Scientist: How does a small helical binder grip a site where aromatic and aliphatic side chains lie among both positive and negative charges? That is the problem posed by a DUF6922 domain-containing protein from Bacteroidota.

The target is: MKEQTDQNRRVLVVQWKKLAEHSFEIFSSLKNFCENHPAYNYNTLNNYLSKRKIPFENDEIRIERKPVQHRSAQPDLPKHLFWEFDFDKMDWQRSYRTVIERVIERGLPAEWETMINFYSRKRVISALTEDIPYLTDHGMEAACTYFQLSKTQLKCYTRKLLRQEHWN

The starting binder is: MTKKELENALRRMLDEFERENAGKELTFEKAAEMFPAFVKKYRLNREQTSEGYRALRKLFAQQFQ

Here is the predicted structure of the unmutated complex.
């Protein structure tokens, strides 16, 4: 869960151009690549990639450093679910409680699947049991049905009961 | 405002749009663009807003058949 806080973590994306099929490899670092492919000099490639900020490319290979959070930083959810927010500036990882609440309360089944694919099933369930403080009665029923949970496992349900108990 | 009153108000909004724009296809996306104004007009609270949004989705799901 560190895509935005990875302090510019990058991977090395390597494309081998002369193979019959598309042959992409990902390495944790340029050093790791050069250890596996000694024909490529680390100092030469490092100077090129660090100073030019463009891919290294010849007839055999294309080498590029890319951030790890590139296309996975945002779920494919519609803007109208989040009309109160600046959609283009949302921090989807930090706003998970809001996003999960909105999808549970307002989302279609495909949008539930998008949410689960983005956050993982485990993280969504953990948010429901530990973090999300409010759902409507409809939202609670939907979440329990979908995830096969009992209402007593939901933080929002427990909070609702405690408020009712205090008003007696 | 009850759930039924909310649903009826939504139906009226959609019917008005269709009458004023005869020949124009009304999609859920277009109706969703209108929904914030609906929330403001009827001063919906948080629960009513979620209820209204679900009702809007339901109306368009029934029309897809």
């Amino acid at each position: 869960m560190k895509e935005q806080t990875d302090q510019n973590r990058r991977v090395l994306v390597v494309q081998w151009k002369k193979l019959a099929e598309h042959s992409f490899e990902i390495f944790s670092s340029l050093k790791n690549f050069c250890e596996n492919h000694p024909a490529y000099n680390y100092n030469t490639l490092n100077n090129y990639l660090s100073k030019r900020k463009i891919p290294f490319e010849n007839d055999e290979i294309r080498i590029e450093r890319k951030p790890v959070q590139h296309r996975s930083a945002q779920p494919d959810l519609p803007k109208h679910l989040f009309w109160e927010f600046d959609f283009d500036k949302m921090d989807w990882q930090r706003s998970y409680r809001t996003v999960i609440e909105r999808v549970i309360e307002r989302g279609l089944p495909a949008e539930w699947e998008t949410m689960i694919n983005f956050y993982s099933r485990k993280r969504v369930i953990s948010a429901l049991t530990e973090d999300i403080p409010y759902l409507t009665d409809h939202g609670m029923e939907a979440a329990c049905t979908y995830f096969q949970l009992s209402k007593t496992q939901l933080k929002c349900y427990t909070r609702k009961l405690l408020r009712q108990e205090h008003w007696n | 405002m009850t759930k039924k009153e909310l649903e009826n108000a939504l139906r009226r909004m959609l019917d008005e749009f269709e009458r004023e724009n005869a020949g124009k296809e009304l999609t859920f996306e277009k109706a969703a663009e209108m929904f914030p104004a609906f929330v403001k007009k009827y001063r919906l609270n948080r629960e009513q807003t979620s209820e209204g949004y679900r009702a809007l989705r339901k109306l368009f799901a029934q029309q897809f058949q």

Colleague: The structures and the shifts in binding are all computed, with no measurement to confirm them. Residues numbered up to 65 here are the binder's, and those from 80 upward are the target's. Initially, binder helix 2 rests against target H80 and W83, while helix 3 reaches those residues and the charged E105, R106 and E111.

Scientist: Binder A32, in helix 2, lies against target H80. What does A32Y do?

Colleague: The model makes that mutant less likely to bind, so alanine stays. The tyrosine touches H80 and L108 and hydrogen-bonds to E111, but binder F35, V39 and T49 lose W83. Accommodating the ring may cost more than it gains.

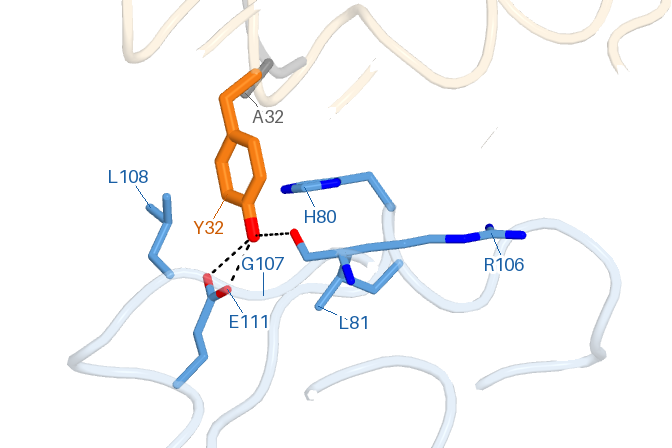
A32Y near target H80, L108 and E111, with the old binder overlaid on the new pose; the old side chain is gray, the new one orange and target residues blue. These views use one predicted model apiece and draw its polar contacts as dashes; the description keeps to bonds found in a majority of the models.

Scientist: And T49E, in helix 3, where the threonine touches target W83?

Colleague: This one is more likely to bind, by the model, and becomes the best design so far. E49 forms a salt bridge with target R106, while binder S50 gains a hydrogen bond to E105 and E47 to the backbone of D137. These polar gains apparently outweigh bringing E47 near D137's negative charge and losing some helix 2 contact with H80 and W83.

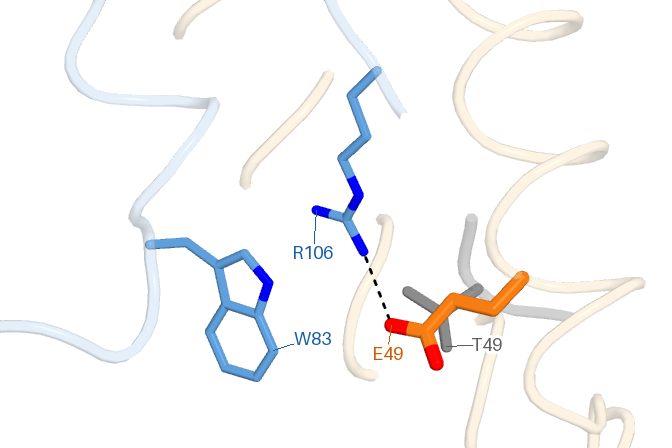
T49E beside target W83 and R106.

Scientist: Binder E47, in helix 3, now hydrogen-bonds to target Y134 and the D137 backbone and touches T136. What about E47Y?

Colleague: Binding is predicted to be less likely, so E47 remains. The tyrosine lies against Y134 and T136 without those hydrogen bonds. The binder also shifts, breaking the bonds from S50 to E105 and from Y53 to the H80 backbone, which may account for the decline.

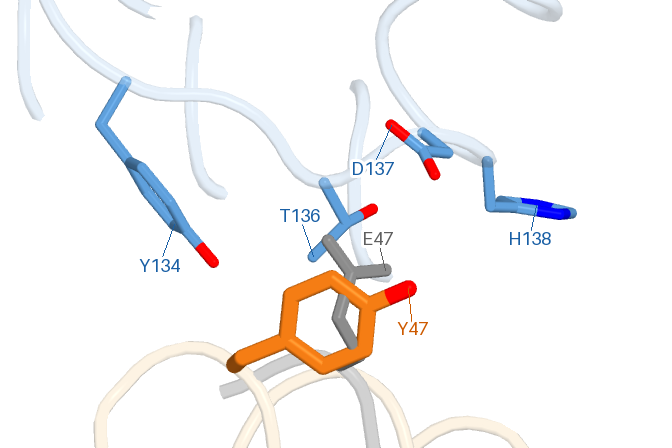
E47Y with target Y134, T136, D137 and H138.

Scientist: Suppose E47Y comes with R54K and R57W, also in helix 3. Binder R54 bonds to target H138 and to both the carboxylate and backbone of E105. R57 hydrogen-bonds to H80 and the R106 backbone, touches L108 and pairs with E111.

Colleague: That combination is far less likely to bind, by the model, and is dropped. It has no reliable placement on the target. Losing both arginines' hydrogen-bonding groups is a plausible cause, but the substitutions cannot be separated here.

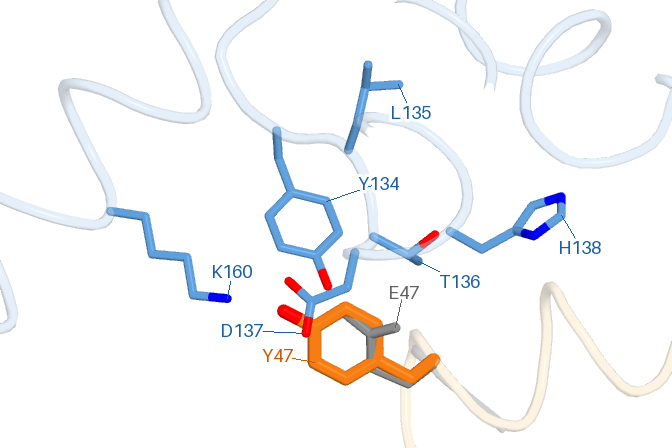
E47Y overlaid on the earlier design's pose, near target Y134, T136 and D137.

Scientist: What of E29K, S50A and R54K together? Binder E29, in helix 2, touches target H80, while S50 and R54, in helix 3, both bond to E105.

Colleague: The predicted chance of binding falls steeply, and none is kept. The complex is too uncertain to show new contacts. Alanine lacks serine's hydroxyl and lysine donates fewer hydrogen bonds than arginine, so the hold on E105 may suffer.

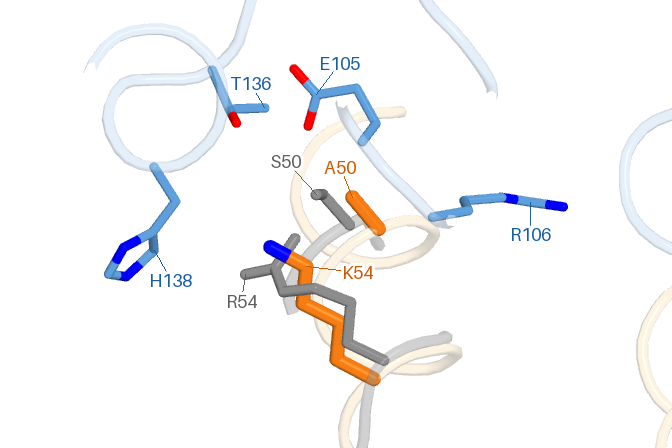
R54K and S50A near target E105, R106, T136 and H138.

Scientist: Consider A32S, Y53I and R54E. Binder A32 now only grazes target H80. Y53, in helix 3, hydrogen-bonds to H80 and lies against it and R106, and R54 pairs with E105.

Colleague: The model finds this mutant much less likely to bind, and it is set aside without a dependable structure. Glutamate facing E105 could be repelled, and isoleucine removes an aromatic ring, though no single substitution can take the blame.

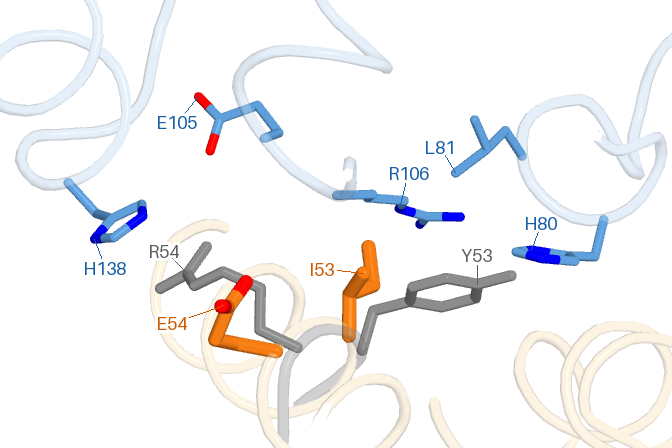
Y53I and R54E overlaid on the earlier design's pose, near target H80, E105, R106 and H138.

Scientist: Binder E7, in helix 1, has no lasting contact with the target. How does E7I fare?

Colleague: It is about as likely to bind as before, by the model, so E7 stays. Isoleucine makes no consistent contact either, as suits a position away from the interface.

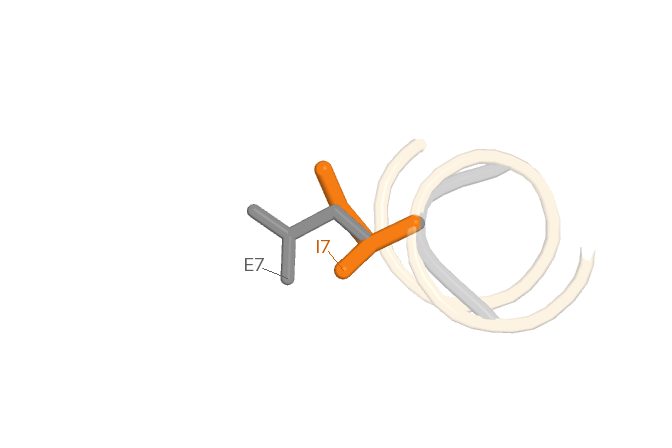
E7I, with no target residue near enough to draw.

Scientist: What about R54N alone, replacing the arginine that holds target E105 and H138?

Colleague: Binding becomes far less likely in the model, with no trustworthy docking, and R54 is retained. This substitution isolates the position. Asparagine is short and neutral, so it cannot supply the salt bridge and probably cannot span both partners.

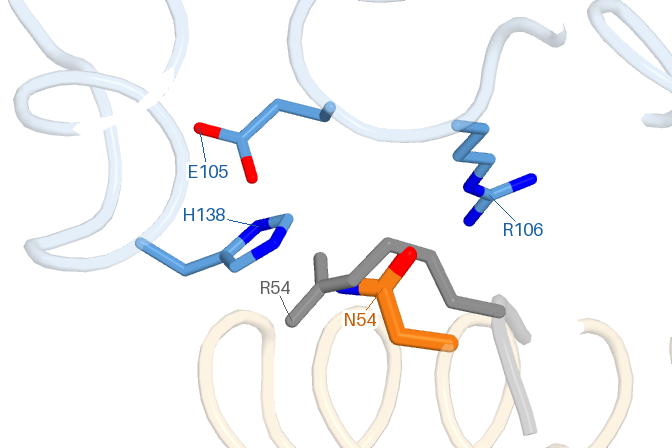
R54N beside target E105, R106 and H138.

Scientist: Take L26K, S50D and Y53F. Binder L26 sits in a loop without a regular target partner, S50 hydrogen-bonds to E105, and Y53 bonds to H80 and leans on R106.

Colleague: Together they make binding more likely, by the model, and all three join T49E in the best design so far. K26 stays off the interface. D50 forms a salt bridge with R106, hydrogen-bonds to Y134 and touches E105 and T136, despite the nearby negative charges of E101 and E105. F53 nestles against H80, L81 and R106, while binder E47 lets go of T136 and D137. The new charge pair or the ring's fit could explain the gain, but neither is isolated.

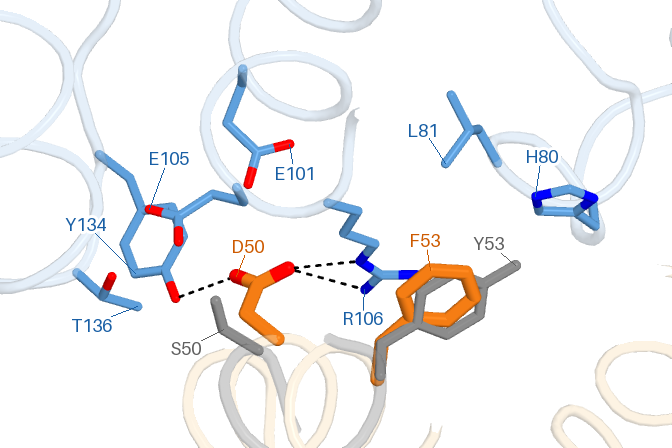
S50D and Y53F among target H80, L81, E101, E105, R106 and Y134.

Scientist: Binder E47 now just brushes target Y134 and T136. What happens with E47L?

Colleague: The predicted likelihood of binding is essentially unchanged, and the substitution is not adopted. Leucine touches target T136 and W167, and binder M1, K3 and L6 also reach W167, while D50 loses its bond to Y134. The added contacts bring no evident benefit.

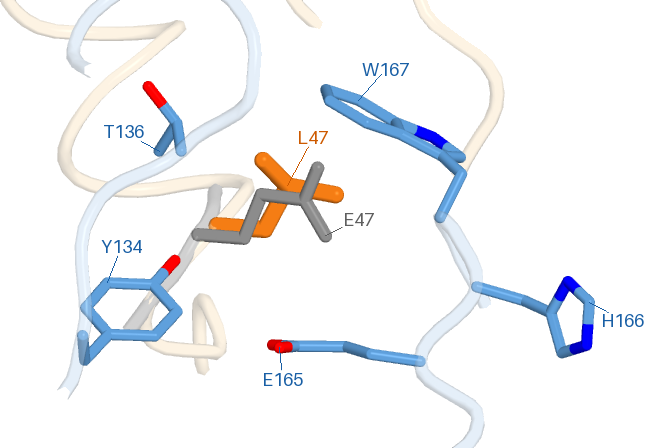
E47L near target Y134, T136 and W167.

Scientist: And E49P, in helix 3, where the glutamate pairs with target R106?

Colleague: The model rates it more likely to bind, so proline is carried forward. P49 settles against target W83, as do binder F35 and F53, although R46 loses Y134 and D50 loses Y134 and T136. Proline is often tolerated near the start of a helix. With D50 already pairing with R106, enclosing the tryptophan may be worth more than the charge at 49.

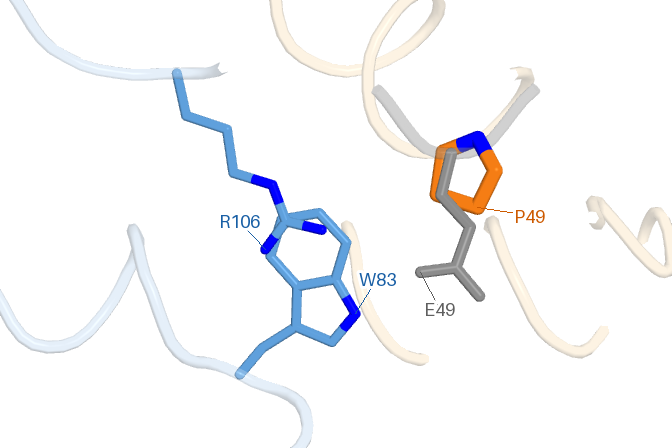
E49P beside target W83 and R106.

Scientist: Binder F28, in helix 2, rests on target H80. What does F28Y do?

Colleague: It leaves the design far less likely to bind, by the model, so F28 stays. The tyrosine scarcely reaches H80, and P49 loses W83. Perhaps the hydroxyl disturbs how the binder sits, but the contacts do not fully explain so large a drop.

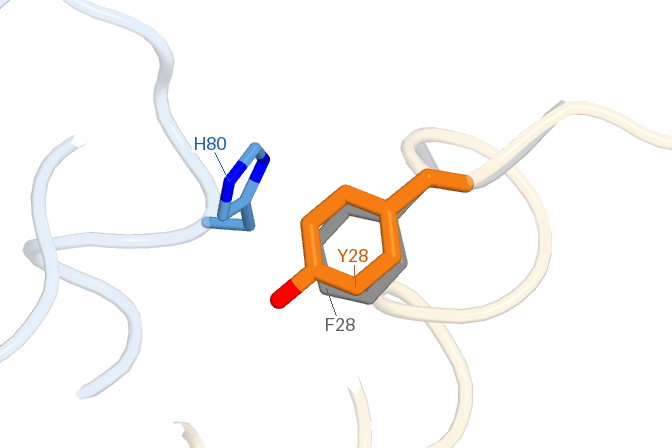
F28Y next to target H80.

Scientist: How about E29D, F35L and D50L? In binder helix 2, E29 touches target H80 and F35 touches W83, while D50 pairs with R106.

Colleague: This mutant is predicted to be much less likely to bind and is discarded. No clear binding arrangement emerges. Removing the charge at 50 and shrinking the side chains facing H80 and W83 could each contribute.

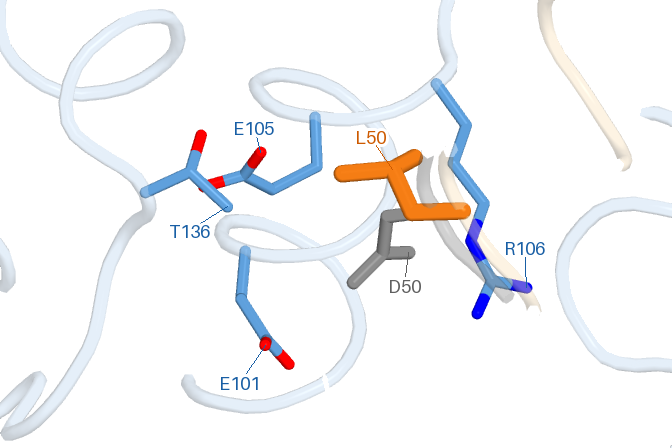
D50L among target E101, E105, R106 and T136.

Scientist: And F35N, E47A and D50N? Binder F35 and D50 have those same partners, and E47 only skims target Y134 and T136.

Colleague: By the model, binding is again far less likely, and the best design so far stands. The placement is uncertain, so I can only infer that a polar residue by W83, a neutral one by R106, or both are unsuitable.

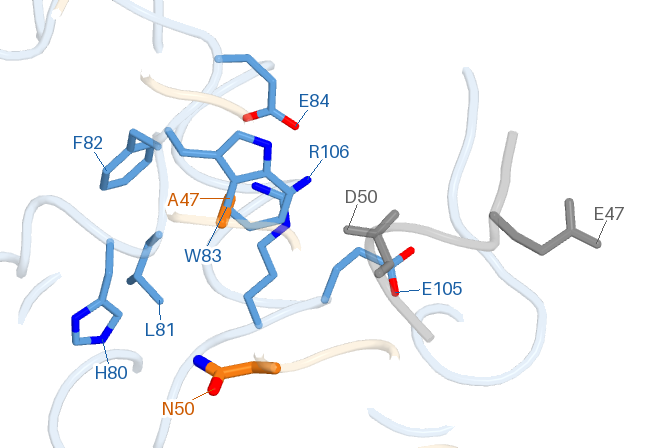
D50N and E47A overlaid on the earlier design's pose, with target H80, W83, E105 and R106.

Scientist: What follows from E29Y, D50S and F53Q? Binder E29 touches target H80, D50 pairs with R106, and F53 lies among H80, L81, W83 and R106.

Colleague: The mutant is far less likely to bind in the model, lacks a credible pose and is not kept. Glutamine may fill the ring's place poorly. Serine served at 50 earlier, but with proline at 49, neither position now offers R106 an acidic partner. The individual effects remain unresolved.

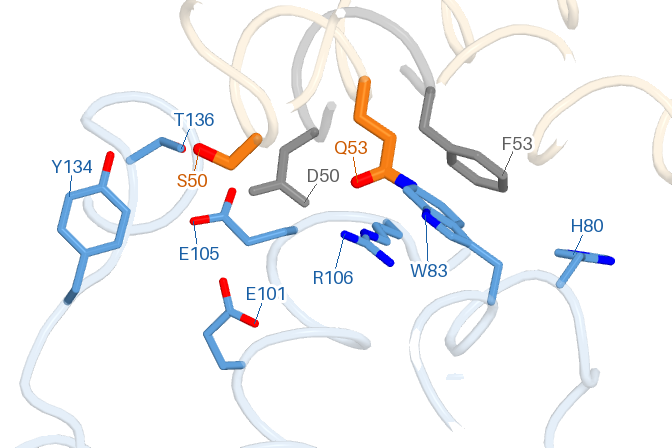
F53Q and D50S overlaid on the earlier design's pose, near target H80, W83, E105 and R106.

Scientist: What about D50W alone, where the aspartate sits against target E105 and pairs with R106?

Colleague: The modelled chance of binding drops sharply, so D50 remains. No settled complex is predicted. Tryptophan removes the charge and probably crowds this polar spot, and either could be responsible.

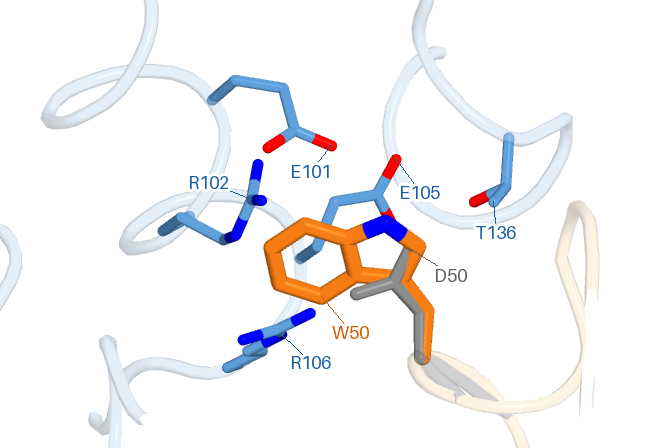
D50W overlaid on the earlier design's pose, among target E101, R102, E105, R106 and T136.

Scientist: Which design comes out best overall?

Colleague: The one carrying L26K, T49P, S50D and Y53F, which the model finds far more likely to bind than the start, with a confidently predicted interface.

Its sequence is: MTKKELENALRRMLDEFERENAGKEKTFEKAAEMFPAFVKKYRLNREQPDEGFRALRKLFAQQFQ

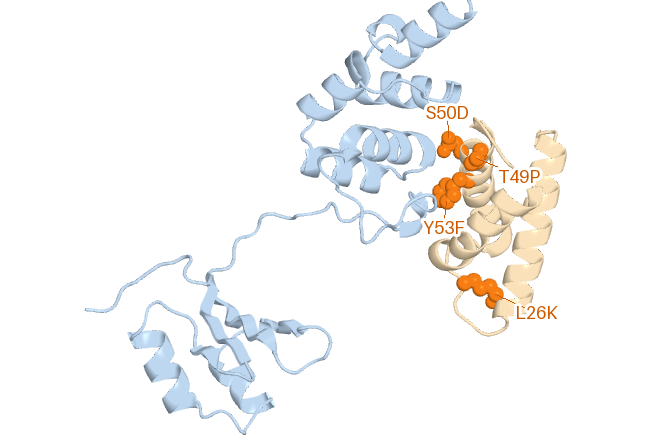
The whole final complex, with the target pale blue, the binder pale orange and side chains that differ from the start as orange spheres.

Scientist: So what does this target want from a binder?

Colleague: The predictions favor a largely nonpolar face over target H80, L81 and W83: phenylalanines at binder 28, 35 and 53, a small alanine at 32, and prolines at 36 and 49. Beside it they favor matched charges, with aspartate at 50 for target R106 and arginine at 54 for E105 and H138. Binder R57 holds the R106 backbone and L108, though positions 35, 53 and 57 change only in combinations, so their needs are less certain.

The predictions argue against tyrosine at 28, 32 or 47, tryptophan at 50, and a short neutral side chain at 54. Isoleucine at 7 and leucine at 47 make little difference. Overall, they favor keeping H80 and W83 covered while giving both E105 and R106 an oppositely charged partner.